# Side-chain changes at a minibinder–phosphatase interface

The target is a dual specificity protein phosphatase 3-like protein from Mollusca.

Target sequence: MASHDPDLLREVREYLHSNNDAMTSKPIPQGAYSLFSFPATPKHKYDEVYPGIVLGDHSAARSKEDLIEMGITHVVNTCMGAKFNMIDTSAEYFRDVGIKFFGFPGKDIFTYNLSQHFEKAADFIDEALKDNGKVYIHCMQGISRSGSTVLAFLMLKRDMPLKEAVKLVRAKREIFPNDGFLKQLCELNRKLHEKPS

Starting binder sequence: MSEKERLRKRREFIDFIISQLNRVQYIVNHRNGTISFDLFEAYGISEEEKKKVIAIFDAEREEVEKILEPYDKKLLKLLKEVQEELAKL

In silico complex, binder last:
């Protein structure tokens, strides 16, 4: 019956939509998604979603004082740039406080190839954790670009299947990657946890 | 309430407005993603038509960004002013 494998993407989308309580007060009917059923705004500016990994929005990202108080040693900026919906921080910006930095110009657009950055970002995060560091990973809202990047880290460095990684992070923060990023994460899951045969 | 507490509340308010301004773009992308992933197949949209519709979505997104960007910059300037005042305390 299955001519291709859309089931993982559908299942993850259904999980995220059925647990999107800030935008809907009632469960969405099975197999129905409203164009006006929007992802929830996270309750907190940031959340520790995995030991040593703090996922958050722009507010702490622009405050060296806040990051130092949080004990952050490493920053991952998944939306590096000066344009709208981007955050203009850099390795130079953090040099005077000794925070190590990795950044890329991720755009929260469903046609943007975010996956090109997953392996280098995951390497940076994994090295930070091995050094007993604490990572602040962010985008503008801490929902889509940075949420996807954390999921990719868990898949690449902690051998988690996508569904497990989504549930783990969603227990701590209301992430909701855009549909293009979800498709890219499903492809990564296929490459890592499914064999062609 | 102390001066520092008042300034921190102002920072929090400005941060919230920046978040709301930027959320407009997230909402547009969510709508377009839902259309692209659910409705193209349901309506039998050809690959040629998909490309045309996505180009329209890209044009819409670019116009929304152009409209919102000057206001985002003004909010960031206000945020910087509050952060500078907090640093004095």
């Amino acid at each position: 019956m299955a001519s291709h494998d859309p089931d993982l993407l559908r299942e993850v989308r259904e999980y995220l939509h059925s647990n999107n309580d800030a935008m809907t007060s009632k469960p969405i009917p099975q197999g129905a998604y409203s164009l006006f059923s929007f992802p929830a705004t996270p309750k907190h500016k940031y959340d520790e979603v995995y030991p040593g990994i703090v996922l958050g929005d722009h507010s702490a990202a622009r405050s060296k004082e806040d990051l130092i108080e949080m004990g952050i040693t490493h920053v991952v900026n998944t939306c590096m740039g000066a344009k709208f919906n981007m955050i203009d921080t850099s390795a130079e910006y953090f040099r005077d406080v000794g925070i190590k930095f990795f950044g890329f110009p991720g755009k929260d657009i469903f046609t943007y190839n975010l996956s090109q950055h997953f392996e280098k970002a995951a390497d940076f995060i994994d090295e930070a954790l091995k050094d007993n560091g604490k990572v602040y990973i962010h985008c503008m809202q801490g929902i889509s670009r940075s949420g996807s990047t954390v999921l990719a880290f868990l898949m690449l460095k902690r051998d988690m299947p996508l569904k497990e990684a989504v549930k783990l992070v969603r227990a701590k923060r209301e992430i909701f990657p855009n549909d293009g990023f979800l498709k890219q994460l499903c492809e990564l899951n296929r490459k890592l946890h499914e064999k062609p045969s | 309430m102390s001066e520092k507490e008042r300034l921190r509340k102002r920072r929090e308010f400005i941060d919230f407005i920046i978040s709301q301004l930027n959320r407009v773009q997230y909402i547009v992308n969510h709508r377009n993603g839902t259309i692209s992933f659910d409705l193209f197949e349901a309506y039998g949209i050809s690959e040629e038509e998909k490309k045309k519709v996505i180009a329209i979505f890209d044009a819409e997104r670019e116009e929304v960004e152009k409209i919102l960007e000057p206001y985002d910059k003004k909010l960031l300037k206000l945020l910087k002013e509050v952060q500078e005042e907090l640093a004095k305390l």

Nothing here has been tested at the bench: all structures and effects on binding are model predictions.

## Around target F84 and the edges of the site

Trial 1 applies N22->P + I27->Q + S36->N + E69->Y to the starting design, the first incumbent. Binder N22 packs against target F84 and M140 and hydrogen-bonds to N85, while binder I27, S36 and E69 touch target F38, F110 and F84, respectively. The modelled interface deteriorates sharply, and no reliable pose emerges. Proline is the likeliest cause, since it disrupts helical hydrogen bonding in the middle of helix 1, but the changes are not tested separately.

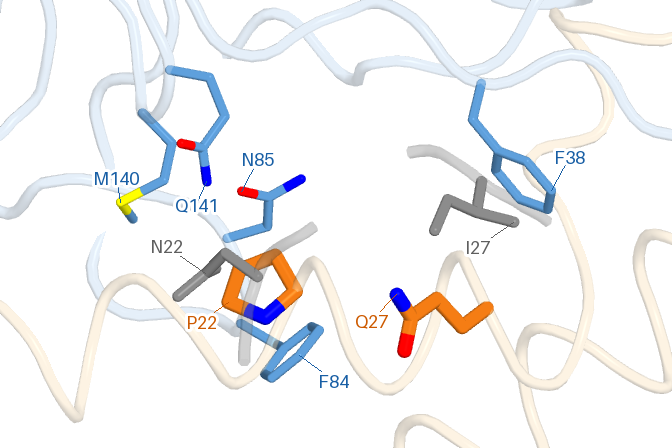
N22->P and I27->Q near target F38, F84, N85 and M140, with old side chains gray, new ones orange and target residues blue. In every panel, a dashed line is a polar contact in that particular model; the discussion ignores those that don't recur across predictions.

Trial 2 makes E12->A + F57->L. Binder E12 grazes target K45, and binder F57, in helix 2, rests on target F110. The pair is predicted to be neutral. Neither replacement keeps a lasting contact, although binder Q25 gains a hydrogen bond to the backbone of target D108. Both original contacts seem dispensable in this setting.

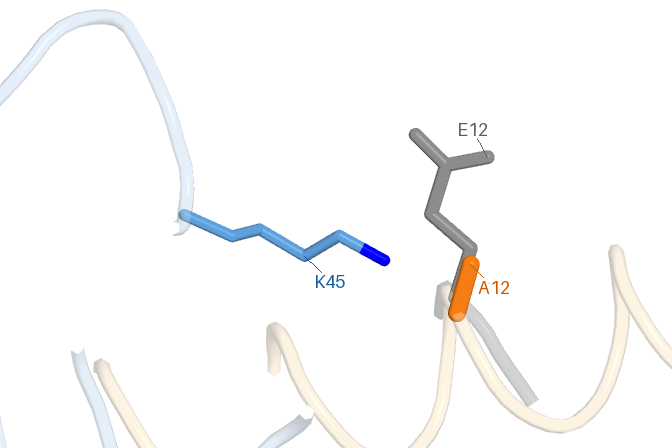
E12->A beside target K45.

Trial 3 combines N22->Q + R23->K + S36->R + L68->M. Binder N22 and S36 have their starting contacts, R23 hydrogen-bonds to the backbone of target P39, and binder L68 leans on target F84. Predicted binding is about the same. Binder Q22 retains the packing and one hydrogen bond to target N85, and binder K23 switches to target T41. Binder M68 still meets target F84, while binder R36 only brushes target D179. The mostly conservative chemistry probably explains the tolerance.

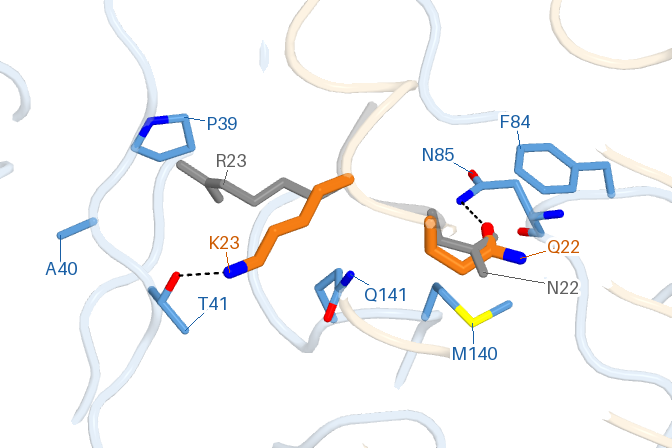
N22->Q and R23->K among target P39, T41, F84, N85 and M140.

In trial 4, D15->G + D38->E, binder D15 packs on target H58 and S59, and binder D38 forms a salt bridge with target R13. The modelled interface holds level. Binder G15 loses the packing but keeps a backbone hydrogen bond to target H58. The longer E38 preserves the bridge and also reaches target Y33 and S34, so gains and losses may cancel.

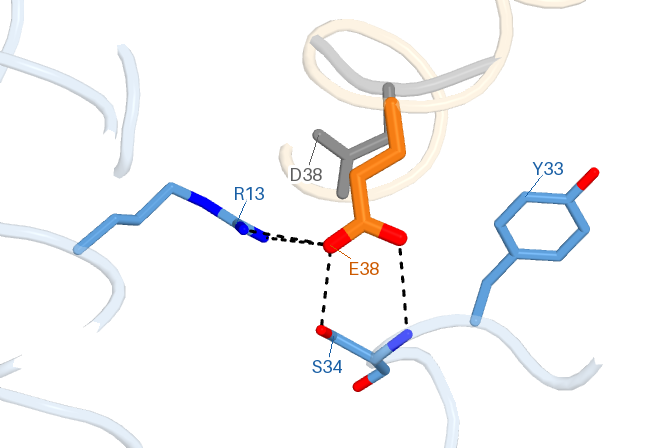
D38->E with target R13, Y33 and S34.

Trial 5, N22->H + S36->A, alters the binder residue lying against target F84, N85 and M140 and the one touching target F110. Predicted binding is stronger, and this design becomes the incumbent. Binder H22 packs on F84, N85 and M140 while still hydrogen-bonding to N85. Binder A36 stays on target F110, which binder I54 now touches too. Histidine plausibly suits a mixed patch by offering both a flat ring and polar atoms, and alanine favors a helix. Neither change can claim the credit alone.

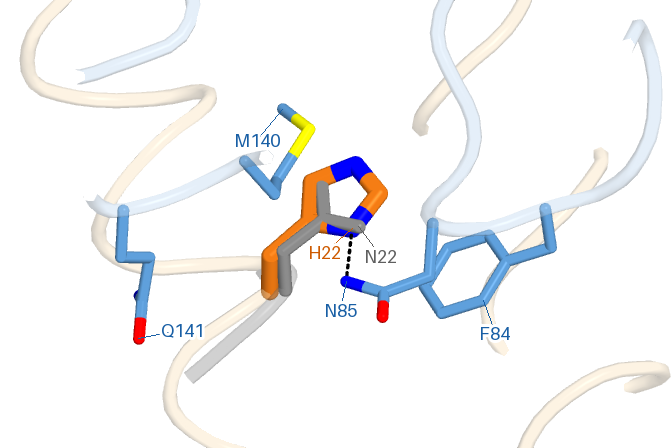
N22->H against target F84, N85, M140 and Q141.

## Helix 1 along target H58, F38 and P39

Trial 6 introduces I18->M + R31->Y, where binder I18 packs on target H58 and binder R31 skims target L35. By the model, the variant is no more or less likely to bind. Binder M18 covers the same histidine, and binder Y31 only grazes target S37 and F38. Either nonpolar side chain seems adequate at position 18.

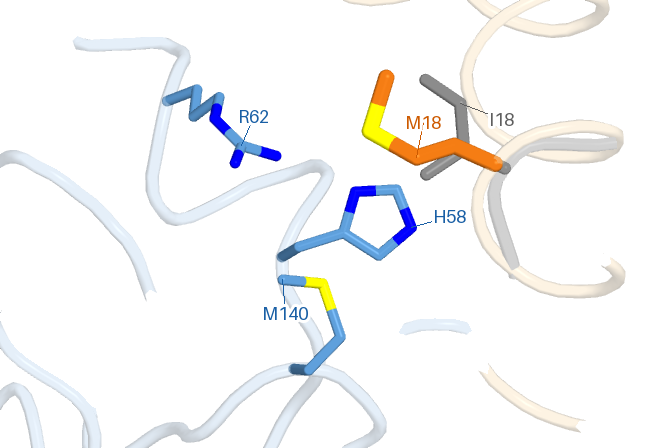
I18->M near target H58, R62 and M140.

Trial 7 tries R31->W + F57->H, again replacing the binder's light touch on target L35 and its ring against target F110. The combination is predicted to be deleterious. Binder W31 hardly reaches target F38, and binder H57 finds no stable partner. Binder A36 also loses target F110, and binder F37 loses target L9. Since leucine at 57 loses its contact harmlessly in trial 2, this wider loosening may be the better explanation.

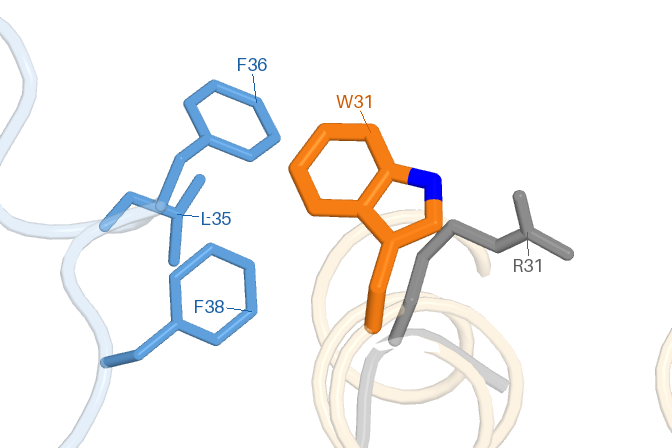
R31->W near target L35, F36 and F38.

Trial 8 is S19->A + I27->L. Binder S19 hydrogen-bonds to target H58 and, through a backbone interaction, Q141, while binder I27 packs on target F38. Predicted binding is essentially unchanged. Binder L27 keeps the packing, but A19 makes only glancing contact. The serine's hydrogen bonds may be worth little more than the bonds to water they replace.

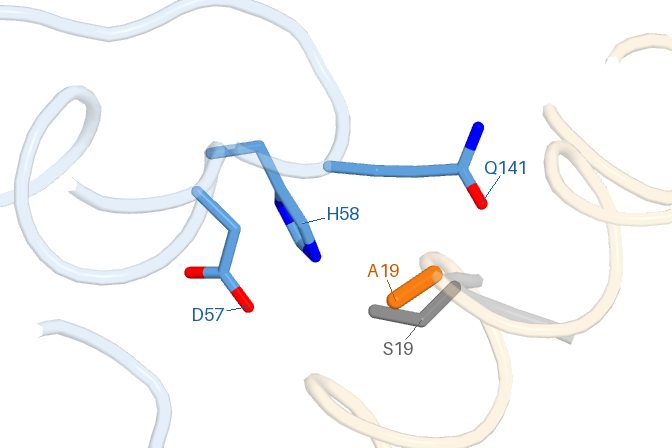
S19->A beside target D57, H58 and Q141.

Trial 9 brings R11->K + Y26->F. Binder R11 pairs with target D66, and binder Y26 lies against target P39 and I143. The modelled interface improves, giving a new incumbent. Binder K11 keeps the salt bridge, F26 keeps the packing, and H22 gains a backbone hydrogen bond with target Q141. Removing a hydroxyl beside nonpolar residues may lower the cost of shedding water, though the lysine could also contribute.

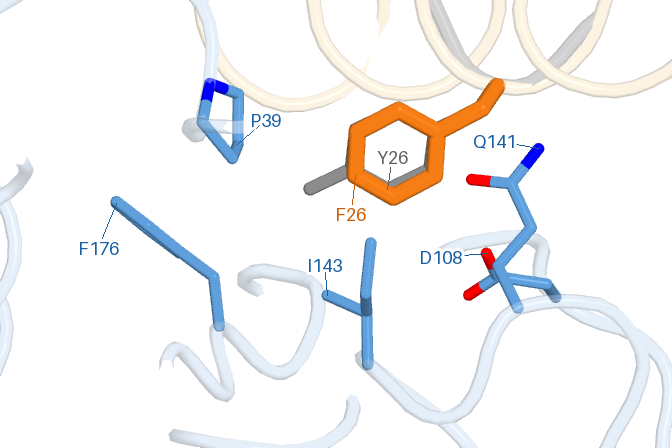
Y26->F among target P39, D108, Q141, I143 and F176.

## Polar contacts along helix 1

Trial 10 makes R23->L + N32->W + D38->E + E69->Y. Binder R23 hydrogen-bonds to target T41 and the P39 backbone, and binder D38 pairs with target R13. Binder N32 and E69 lightly touch target F110 and F84, respectively. Predicted binding is weaker. Binder E38 keeps its bridge, and binder Y69 packs on target K83 and F84, but binder W32 remains marginal. Binder L23 touches target T41 without hydrogen bonding, and binder H22 loses its bond to target Q141. Because E38 is tolerated in trial 4, the lost polar contacts are a more plausible cause.

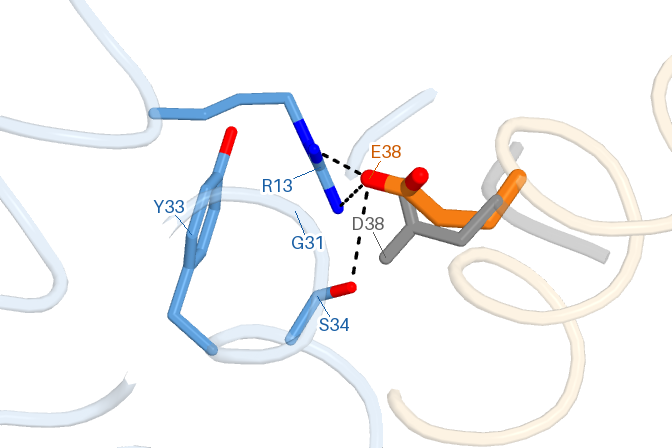
D38->E near target R13, Y33 and S34.

Trial 11 tests D15->N + I27->L. Binder D15 packs on target H58 and S59, with a backbone hydrogen bond to H58, and binder I27 sits on target F38. The predicted effect is neutral. Both replacements reproduce these contacts, suggesting that position 15 does not need a negative charge.

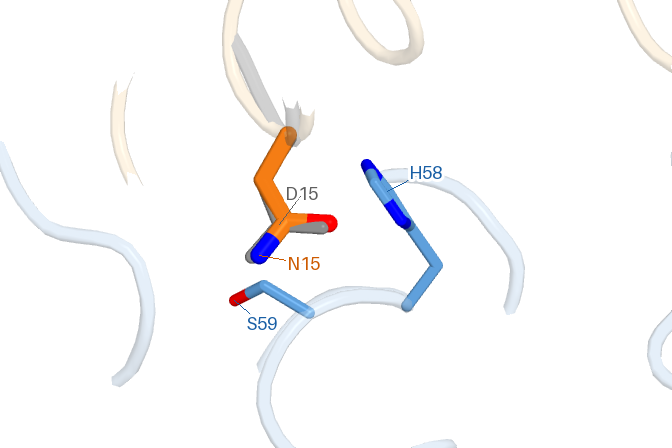
D15->N beside target H58 and S59.

Trial 12 makes D15->N + T34->S + F40->Y + I45->D. Binder D15 again faces target H58 and S59, and binder T34 touches target L35, while binder F40 and the loop residue I45 have no persistent partners. This design is more likely to bind, by the model, and takes over as incumbent. Binder S34 hydrogen-bonds to target D179, binder Y40 packs on target F110, and binder H30 gains packing and a hydrogen bond with target D108. Binder N15 keeps the old contacts, and D45 stays clear of the target. Given trial 11, the new contacts are a likelier source of the gain than N15, though no change is isolated.

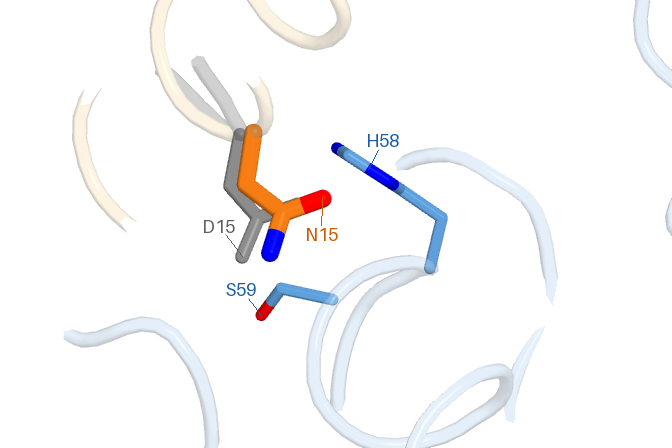
D15->N with target H58 and S59.

## Around target F110, D179 and K183

In trial 13, Y40->L + E41->Y, binder Y40 packs on target F110, and binder E41 forms a salt bridge with target K183. The modelled interface deteriorates. Binder L40 scarcely reaches the phenylalanine, and Y41 holds no regular contact. Losing ring packing and charge pairing together probably loosens this end of helix 1.

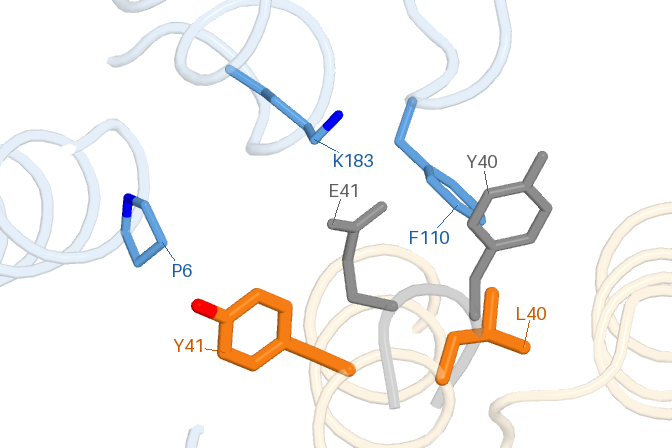
E41->Y and Y40->L near target P6, F110 and K183.

Trial 14 applies K11->R + Q25->M + I27->L + F57->L. Binder K11 engages target S63 and D66, binder Q25 and I27 touch target F84 and F38, and binder F57 covers target I109 and F110. The set is predicted to be deleterious. Binder M25 and L27 keep their partners, but R11 loses the salt bridge, L57 disengages, and H30 parts from target D108. Arginine makes that bridge in earlier designs and L57 is tolerated in trial 2, so the cost may depend on context.

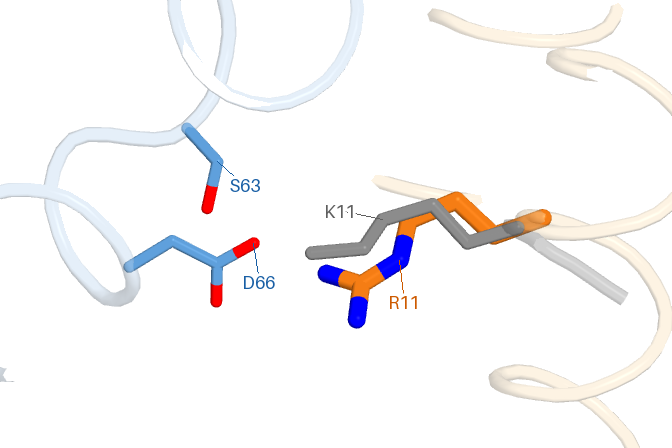
K11->R near target S63 and D66.

Trial 15 combines R31->Q + S34->T + F37->Y + F57->A. Binder R31 hydrogen-bonds to the backbone of target S34, and binder S34 to target D179. Binder F37 nestles among target L9, F110, D179, G180 and K183, and binder F57 covers target I109 and F110. By the model, the variant is less likely to bind. Binder Q31 packs on target F38 and binder T34 keeps its hydrogen bond, but A57 loses contact. Binder Y37 retains only target F110 and D179, and binder E41 stops packing on target K183. The added hydroxyl may fit poorly in this pocket, compounding the loss at 57.

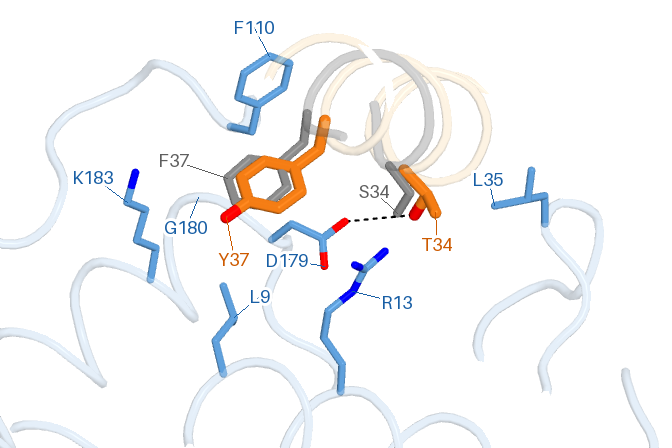
F37->Y and S34->T among target L9, F110, D179, G180 and K183.

Trial 16 makes R23->L + N29->K + F37->L + L76->V. Binder R23 and N29 hydrogen-bond to the backbones of target P39 and D108, respectively. Binder F37 occupies its pocket, and binder L76 packs on target R62. Predicted binding is much weaker. Binder L23 and V76 retain only faint contacts, and binder L37 packs only on target L9, with a backbone hydrogen bond to D179. Binder K29 gains a salt bridge to target D108 and a hydrogen bond to N85, but approaches the like-charged target R145. An underfilled pocket, repulsion and lost hydrogen bonds could all contribute.

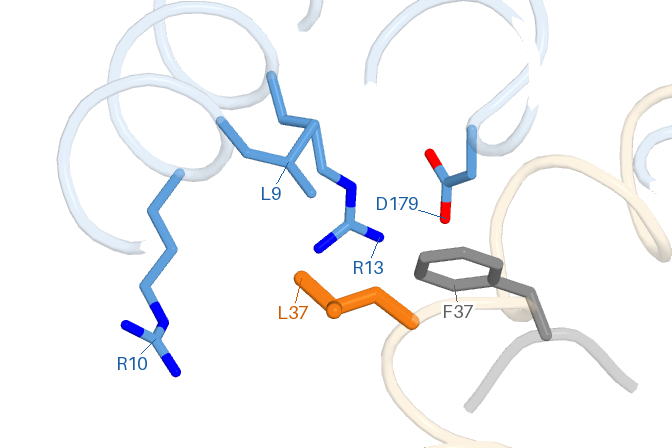
F37->L near target L9, R10, R13 and D179, with the old binder superimposed on the new pose.

## The interface as a whole

The best design is that of trial 12, carrying R11->K + D15->N + N22->H + Y26->F + T34->S + S36->A + F40->Y + I45->D. Its interface is confidently modelled, and its predicted binding is far stronger than the starting design's.

Final binder sequence: MSEKERLRKRKEFINFIISQLHRVQFIVNHRNGSIAFDLYEAYGDSEEEKKKVIAIFDAEREEVEKILEPYDKKLLKLLKEVQEELAKL

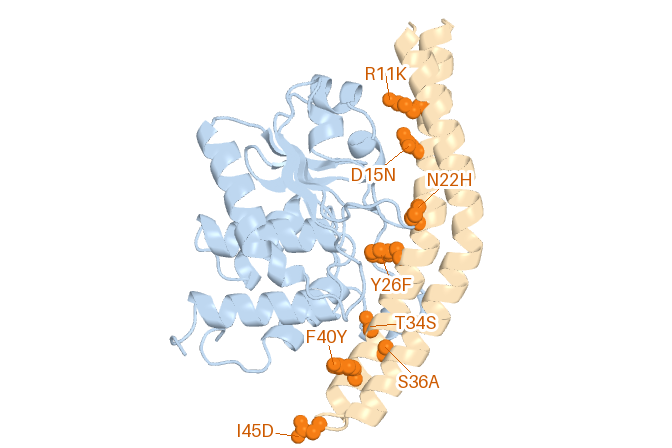
The final complex, with the target pale blue, the binder pale orange and side chains that differ from the start as orange spheres.

The predictions favor a binder whose first helix carries most of the interface, with rings at key nonpolar patches. These are binder H22 against target F84, N85 and M140, binder F26 against target P39 and I143, and binder F37 in the pocket between target L9, F110 and G180. Binder Y40, a small A36 and, less decisively, F57 surround target F110.

Favored polar pairings join binder K11 to target D66, an acid at binder 38 to target R13, and binder E41 to target K183. Hydrogen-bonding side chains at binder 23, 30 and 34 suit target P39/T41, D108 and D179, respectively. Binder positions 15, 18, 19 and 27 tolerate modest substitutions.

The predictions argue against proline within helix 1, leucine at 23, tyrosine or leucine at 37, a positive charge at 29 near target R145, and giving up the contacts at 40 and 41 together. Because every trial combines changes, these preferences for individual positions remain inferences.